Shaping a minibinder against an Acetobacter acyl-CoA synthetase

The target is an acyl-CoA synthetase from Acetobacter, or possibly one domain of it.

Target sequence: MPHLFRTLGLFCATITATPALAQDTPPATSAQMYTGSMAGGQGTLKLVQTGDETFAEVSVVGDTCAGSAEGAAARHGTTWVVTTDPEYNGQSCRITFRMGAHGVIGSEEQNCAPYHNGACAFTHAQLARTAQ

The binder is a helical protein of 84 residues, and it starts as: MKLLKKLNKKQKEIYKEFEKAMNKVLDKFDSMPNVPYAVLYFQQQSKVLIEQLREYLNLSDEDVEEVEEFYKKKYRKILIRKVP

Predicted structure:
């Protein structure tokens, strides 16, 4: 049993009692959904905030096409910029959403072709804020 | 992952044990109904595990960042699903 014992001792600390209770305050977590249209179909943007971090999932579904991407989201004035990990040739897909009073009023993309097909793209988004 | 190309046989065995431990952390994170506490749990546990891996394999900052990004991607997918 030496191998099994060394294995348990190697990464043991994470199996013990819930050290999550050792921190004072769990980070606040919330989501906002926007739905409507994008190029080629029905589009969605979901923003999830936890503490100082924001993540996004972007999707488009058409009759014969689809697309999906997820990554970090950053706010720059009146835009949200979603950036995927650099998976294809060391490049990130970058989607810029322009925000108006009632939701997304436009969008552009860079390097996102691997994330959608056919007529679908994450451009020309017009998305309404959902009631939550 | 570029790191895995650099590891010898013994180092890959250590990495496999790290993967098992991280997958258990992700499974527990996924199962936790209170999302803020689940996020705190993942942040604390992943930090501990990744620091242990760094020490055992003497990883560079670049290698640690690669491992962090790999597991942060898995975490994000679960997190997005967990928040209604």
């Amino acid at each position: 049993m030496p191998h099994l014992f060394r294995t348990l001792g190697l990464f043991c600390a994470t199996i013990t009692a819930t050290p999550a209770l050792a921190q004072d305050t769990p980070p606040a977590t919330s989501a906002q959904m926007y739905t409507g249209s994008m190029a080629g179909g029905q589009g969605t943007l979901k923003l999830v905030q936890t503490g100082d971090e924001t993540f996004a999932e972007v999707s488009v579904v058409g009759d014969t096409c689809a697309g999906s991407a997820e990554g970090a989201a950053a706010r720059h004035g009146t835009t949200w910029v979603v950036t995927t990990d650099p998976e294809y040739n060391g490049q990130s897909c970058r989607i810029t959403f322009r925000m108006g009073a009632h939701g997304v009023i436009g969008s552009e993309e860079q390097n996102c072709a691997p994330y959608h097909n056919g007529a679908c793209a994450f451009t020309h988004a017009q998305l309404a804020r959902t009631a939550q | 992952m570029k790191l895995l190309k650099k590891l010898n046989k013994k180092q890959k065995e250590i990495y496999k044990e790290f993967e098992k431990a991280m997958n258990k952390v992700l499974d527990k994170f996924d199962s936790m109904p209170n999302v803020p506490y689940a996020v705190l749990y993942f942040q604390q546990q992943s930090k501990v595990l990744i620091e242990q891996l760094r020490e055992y394999l003497n990883l560079s900052d670049e290698d640690v960042e690669e491992v962090e990004e790999f597991y942060k991607k898995k975490y994000r997918k679960i997190l997005i699903r967990k928040v209604p």

The site includes loops near the target's N-terminus, around Phe11 and Pro26, and a face of strands bearing Lys46, Val48 and Phe55, edged by the acidic Glu53, Glu70 and Asp85. The binder's second and third helices meet the loops, while its fourth helix and tail lie along the strands. All structures here are computed, so every effect on binding is a prediction rather than a measurement.

Mutations are always in the binder. Each candidate is built from the current lead and compared with it, beginning with the starting design.

What does Glu17→Ile/Lys77→Asp do? Result: The pair is predicted to be damaging. Ile17 still rests against the target's Phe11, but Asp77 puts a negative charge beside the target's Glu70, where lysine made contact. Repulsion is a plausible cause, although the binder's Tyr56 also loses its hydrogen bond to the target backbone at Leu10.

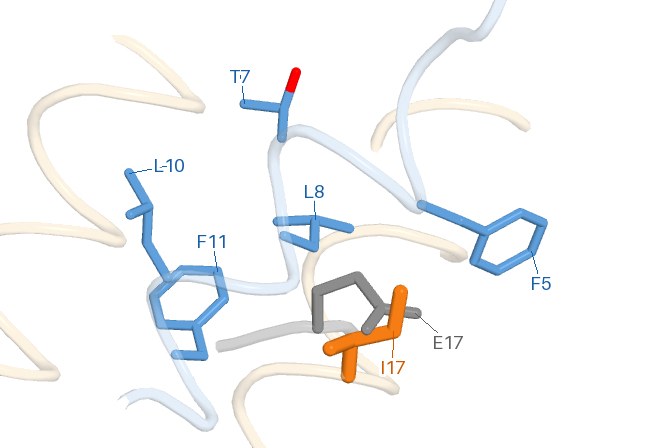
Glu17→Ile near the target's Leu10 and Phe11, with the old side chain gray, the new one orange and target residues blue. Dashes in these pictures mark polar contacts in a single prediction; the description keeps to bonds found in a majority of the models.

How does Ala21→His/Gln43→Lys/Ile80→Phe fare? Result: This set is predicted to be advantageous and becomes the current lead. Lys43 forms a salt bridge with the target's Glu53, which glutamine only grazed. Phe80 keeps the backbone hydrogen bond to the target's Lys46 and extends its reach from Glu57 to Val48, Phe55 and Ala56. His21 finds no lasting partner, so the charge pair and broader packing are the likelier contributors.

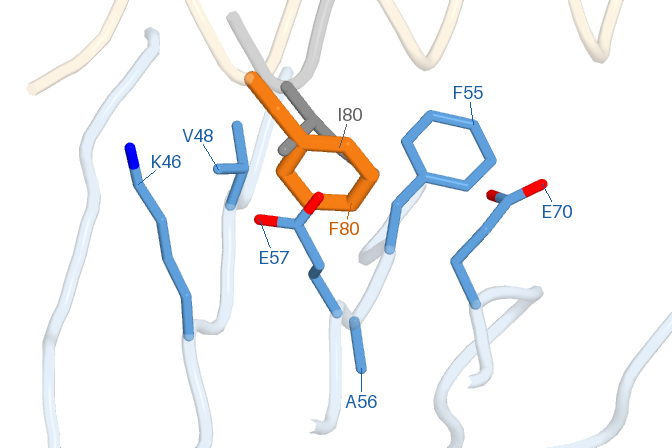
Ile80→Phe among the target's Lys46, Val48, Phe55, Ala56 and Glu57.

What follows from Glu17→Asp/Lys43→Pro? Result: Severe damage is predicted. Pro43 gives up the salt bridge to the target's Glu53, and proline probably disturbs the third helix too. The binder shifts, with Asp17 and its neighbors settling against the target's Phe5 while contact with Leu10 is lost.

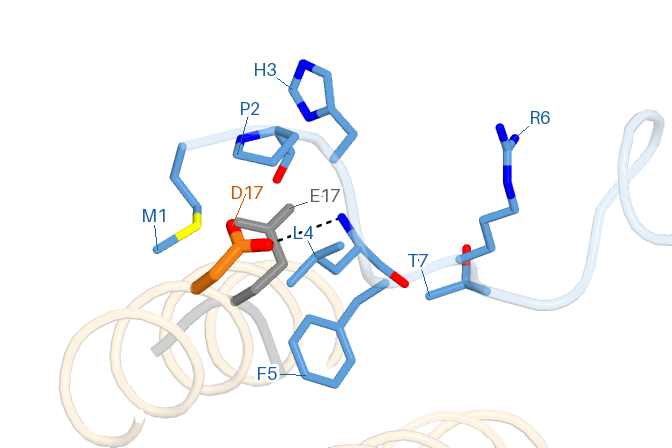
Glu17→Asp beside the target's N-terminal residues, including Phe5.

And Ile14→Tyr/Pro84→His? Result: The prediction is that they are damaging. The pose moves, and Tyr14 meets the target's Leu8 where isoleucine met Leu10, perhaps because the ring is too bulky for the old spot. His84, like proline, only brushes the target.

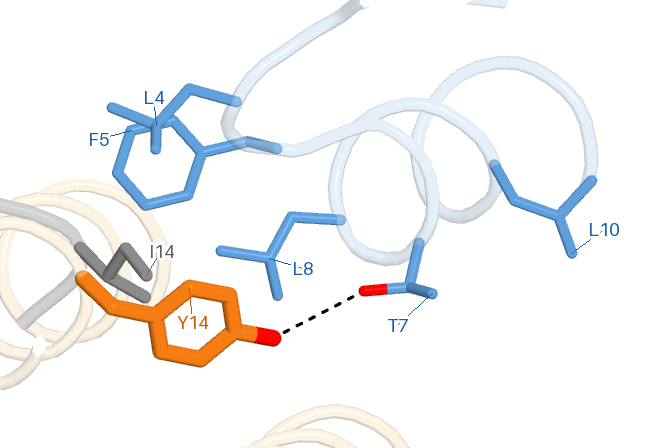
Ile14→Tyr near the target's Leu8 and Leu10.

What happens with Leu79→Gly/Phe80→Leu? Result: The combination is predicted to be severely damaging. No reliable binding arrangement emerges, so new contacts cannot be read. In the current lead, both binder positions cover the target's Val48 and Phe55. Glycine removes a hydrophobic side chain there and tends to loosen helices, which makes it the stronger suspect.

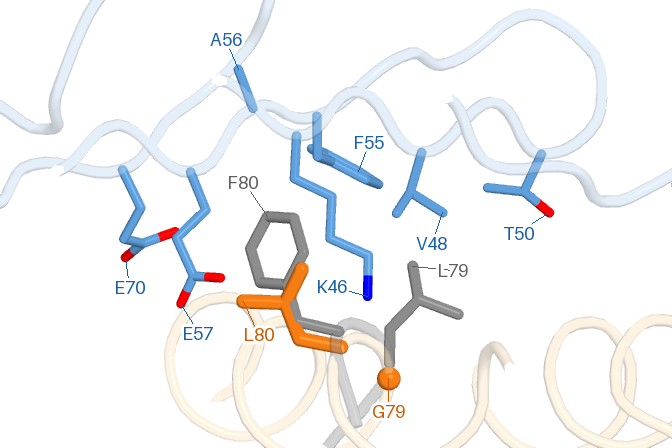
Leu79→Gly/Phe80→Leu laid onto the earlier pose, by the target's Val48 and Phe55.

What about Glu69→Arg/Phe80→Leu? Result: Predicted to be advantageous, this candidate takes over as the current lead. Leu80 keeps phenylalanine's partners, which points to Gly79 as the previous candidate's problem. Arg69 holds no steady contact, but it replaces an acid near the target's Asp85 and may improve the electrostatics from a distance.

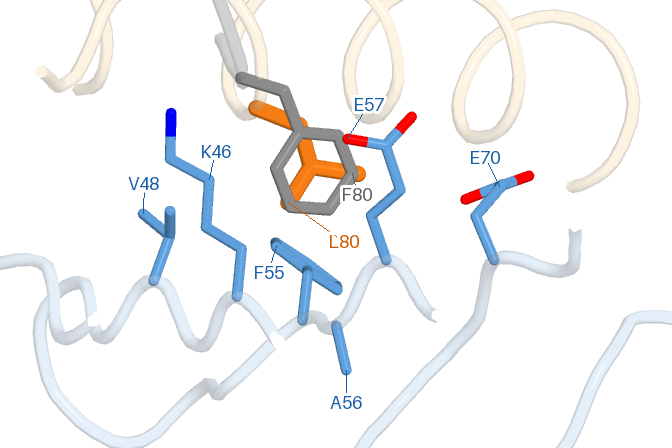
Phe80→Leu against the target's Val48, Phe55, Ala56 and Glu57.

How does Leu40→Val/Lys72→Asn compare? Result: These mutations are predicted to be damaging. Leu40 spans the target's Leu21, Asp24 and Pro26, whereas the shorter valine reaches only Pro26. Asn72 loses lysine's salt bridge to the target's Glu53 and its contact with Phe55. Either loss could account for the outcome.

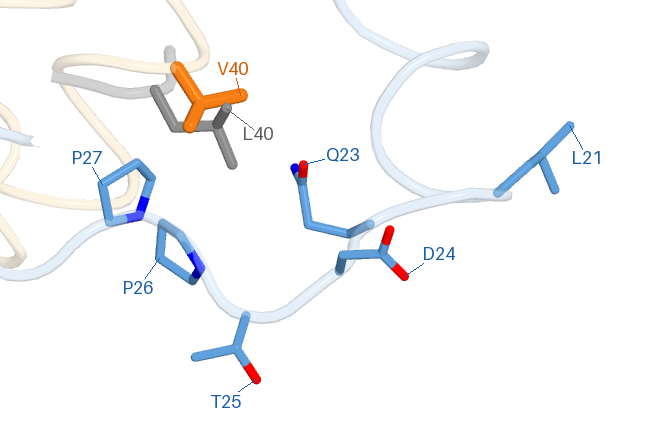
Leu40→Val near the target's Leu21, Asp24 and Pro26.

What comes of Glu17→Phe/Lys43→Phe? Result: A damaging effect is predicted. Phe17 keeps contact with the target's Phe11 but not Thr7, and the binder's Ile14 comes away from that loop. Phe43 cannot pair with the charge of the target's Glu53, so a hydrophobic ring seems a poor substitute for lysine.

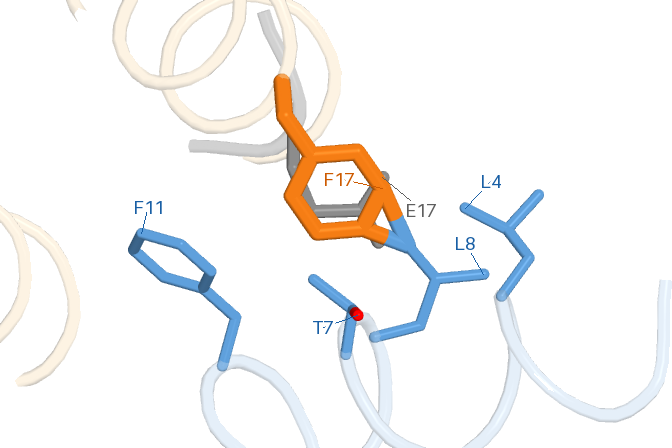
Glu17→Phe near the target's Thr7 and Phe11.

Where does Gln44→Arg/Leu80→Ile leave the design? Result: The pair is predicted to be tolerated, with no clear change, and the current lead stays. Arg44 turns a hydrogen bond with the target's Asp24 into a salt bridge. Ile80 keeps the target's Val48 and Glu57 but leaves Phe55 and Ala56. A gain and a loss may be cancelling.

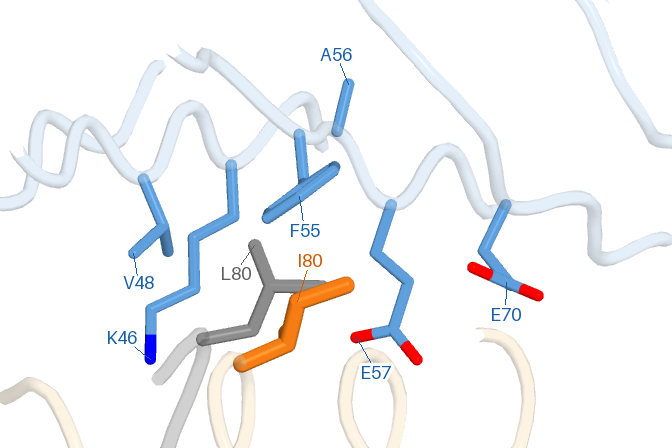
Leu80→Ile by the target's Lys46, Val48, Phe55 and Glu57.

What is the effect of Ile14→Val/Tyr75→Lys? Result: They are predicted to be highly damaging. Lys75 loses the contact that tyrosine's ring made with the target's Phe55. The pose also shifts, carrying Val14 and the second helix from the target's Phe11 toward Phe5. Two patches change together, so the blame cannot be divided.

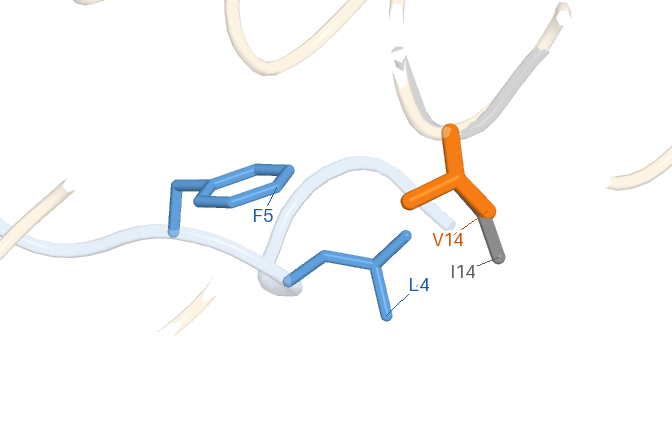
Ile14→Val by the target's Leu4 and Phe5, with the old binder laid onto the new pose.

What does Leu40→Ile/Leu49→Ile bring? Result: Heavy damage is predicted. Ile49 still touches the target's Phe11, but Ile40 trades Leu21 and Asp24 for Pro27, and the binder's Gln44 loses its hydrogen bond to the target's Asp24. Isoleucine branches closer to the backbone than leucine and suits helices less well, so shape may matter even when size is unchanged.

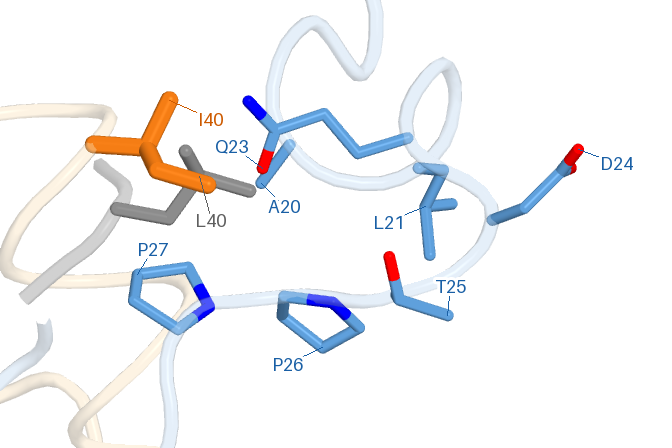
Leu40→Ile near the target's Leu21, Asp24, Pro26 and Pro27.

How does the design respond to Glu13→Tyr/Phe18→Asp? Result: The mutations are predicted to be tolerated, leaving the current lead in place. Neither new side chain holds on to the target, the pose shifts, and binder positions 14, 17 and 18 all leave the target's Phe11. The contacts do not explain the unchanged outcome, though it suggests that this helix's grip is partly dispensable.

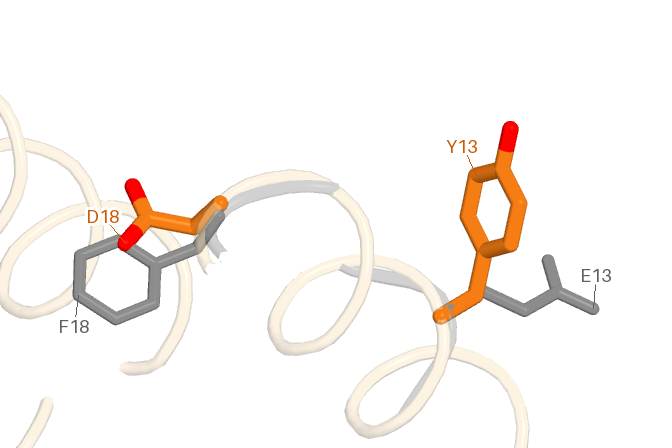
Glu13→Tyr/Phe18→Asp, with the old binder laid onto the new pose and no target residue close enough to draw.

What about Gln45→Asn/Leu80→Phe? Result: This candidate is predicted to be advantageous and is now the current lead. Asn45 only skims the target's Thr14, which glutamine rested against. Phe80 has the same partners as leucine, and the binder's Arg69 now reaches the target's Asp85. The ring may fill its space better, but Phe80→Leu also belonged to an improved candidate, so neither residue can be declared superior.

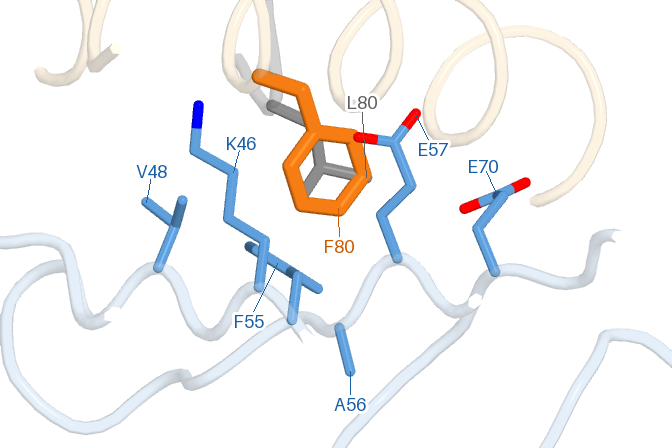
Leu80→Phe among the target's Val48, Phe55, Ala56 and Glu57.

What does Gln44→Lys/Gln52→Glu change? Result: Little overall, as the pair is predicted to be tolerated and is not kept. Lys44 loses glutamine's contacts with the target's Ala20 and Asp24. Glu52 moves from the target's Phe11 to Leu8 and, lacking an amide donor, drops the hydrogen bond to the Cys12 backbone. These polar links appear to be secondary.

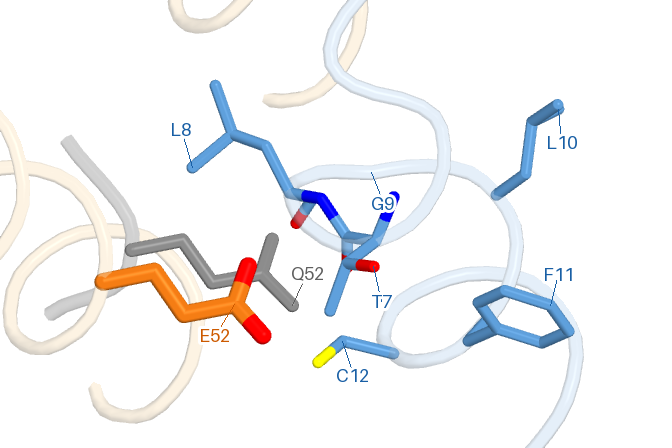
Gln52→Glu near the target's Leu8, Phe11 and Cys12.

How does Leu49→Ala/Pro84→Ile turn out? Result: It is predicted to be severely damaging. Ala49 hardly reaches the target's Phe11, which leucine covered. Ile84 gains contact with the target's Ala31, Lys46 and Val48, yet the binder's Phe80 and Val83 lose their backbone hydrogen bonds to Lys46. Proline may help hold the tail in the shape those bonds need.

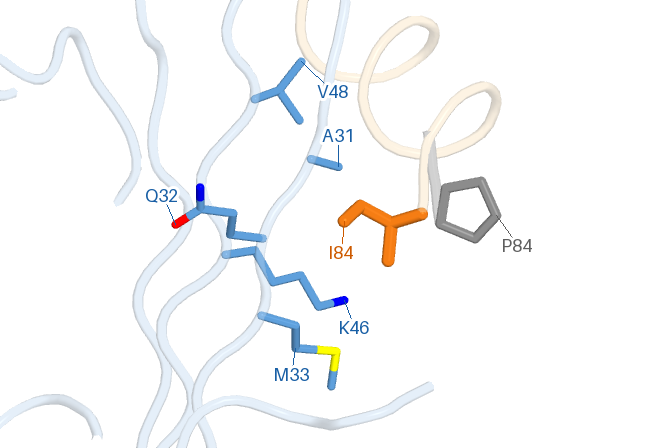
Pro84→Ile beside the target's Ala31, Lys46 and Val48.

And Leu40→Ser/Arg69→Glu/Pro84→Tyr? Result: The prediction for these three is severe damage. Ser40 gives up nearly all of leucine's packing, and Glu69 brings like charge up to the target's Asp85. Tyr84 makes extensive contact, including hydrogen bonds to the target backbone at Gln32 and Leu47, but the backbone bonds to Lys46 vanish again. The added contact evidently does not cover the losses.

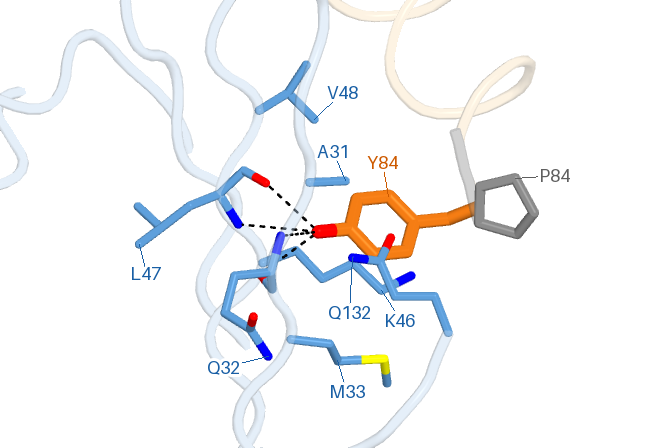
Pro84→Tyr among the target's Ala31, Gln32, Met33, Lys46 and Leu47.

What follows from Glu17→Ala/Arg76→Gln? Result: These are predicted to be strongly damaging. Ala17 still meets the target's Phe11. Gln76 stays against the target's Phe55 but loses arginine's salt bridges to Glu70 and Asp85. The binder's Lys77 picks up Glu70, apparently without compensating, so the missing charge at position 76 is the likeliest cause.

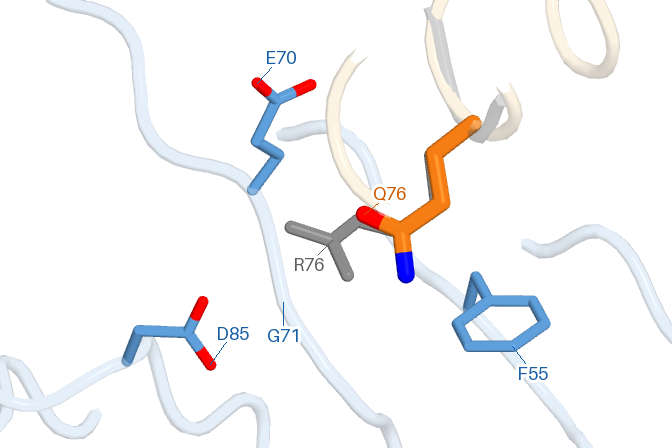
Arg76→Gln near the target's Phe55, Glu70 and Asp85.

How does Lys10→Glu/Leu40→Phe/Gln44→Lys fare? Result: The trio is predicted to be damaging. Binder position 10 has no stable contact before or after, and Lys44 again lets go of the target, as it did in a tolerated candidate. Suspicion therefore falls on Phe40, which keeps the target's Asp24 but loses Leu21 and Pro26.

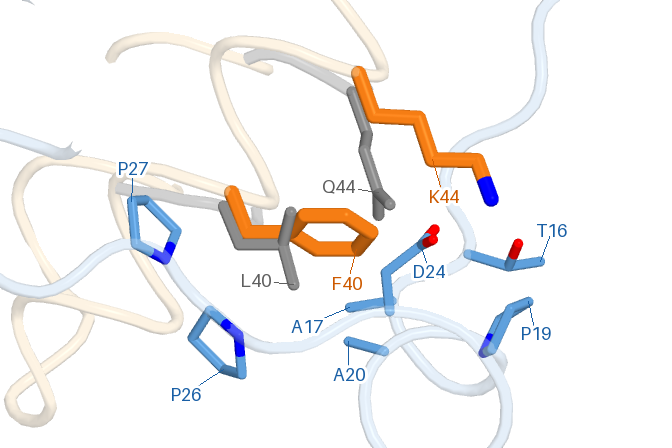
Leu40→Phe/Gln44→Lys near the target's Ala20, Asp24 and Pro26.

What happens with Val48→Gln/Phe80→Ile? Result: A damaging effect is predicted. The binder's Gln48 gains a hydrogen bond to the target backbone at Cys12, which valine only brushed. Ile80 once more falls short of the target's Phe55 and Ala56, and that lost coverage may outweigh the new bond.

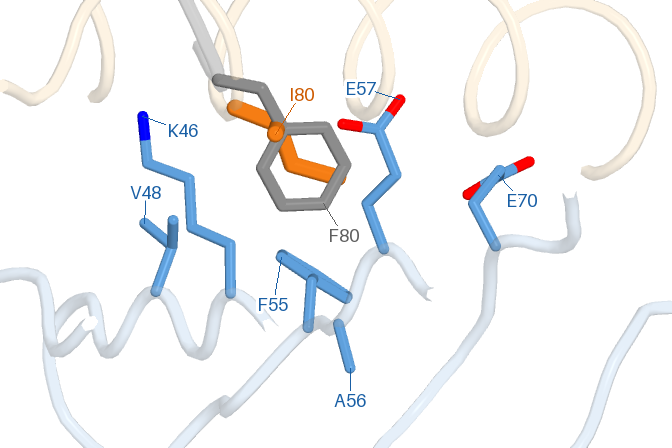
Phe80→Ile by the target's Val48, Phe55, Ala56 and Glu57.

The best design overall is the current lead, which carries Ala21→His/Gln43→Lys/Gln45→Asn/Glu69→Arg/Ile80→Phe. It is predicted to bind far better than the starting design, with a confidently modeled interface.

Its sequence is: MKLLKKLNKKQKEIYKEFEKHMNKVLDKFDSMPNVPYAVLYFKQNSKVLIEQLREYLNLSDEDVEEVERFYKKKYRKILFRKVP

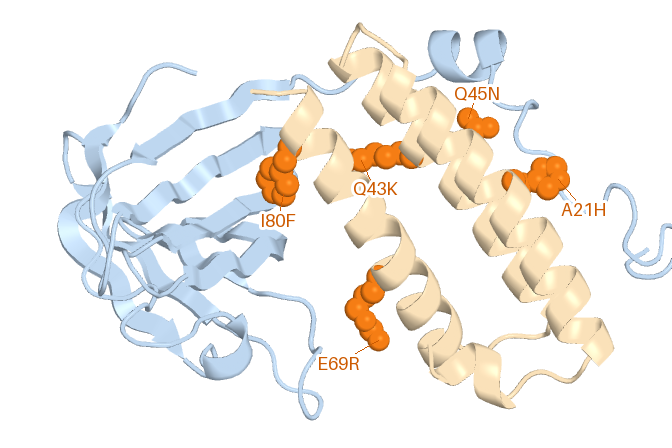
The final complex, with the target pale blue, the binder pale orange and side chains that differ from the start as orange spheres.

What, then, does this target want? Because mutations came in groups, these preferences are inferences. The predictions favor hydrophobic cover over the target's Val48 and Phe55, supplied by the binder's Tyr75, Leu79 and either phenylalanine or leucine at position 80. Around that patch they favor positive charge: Lys43 and Lys72 for the target's Glu53, Arg76 for Glu70 and Asp85, and Arg69 near Asp85.

On the loop side, the predictions favor leucine at binder position 40, against the target's Leu21, Asp24 and Pro26, and at position 49, against Phe11. Ile14 is also worth keeping, since the pose moves with either replacement tried, while binder positions 18, 44 and 52 seem more forgiving. In the tail, Pro84 appears to preserve the backbone hydrogen bonds to the target's Lys46.

The predictions argue against acids at binder positions 69 and 77, proline or glycine within the contacting helices, and bulky tail residues that add contacts at the expense of those backbone bonds.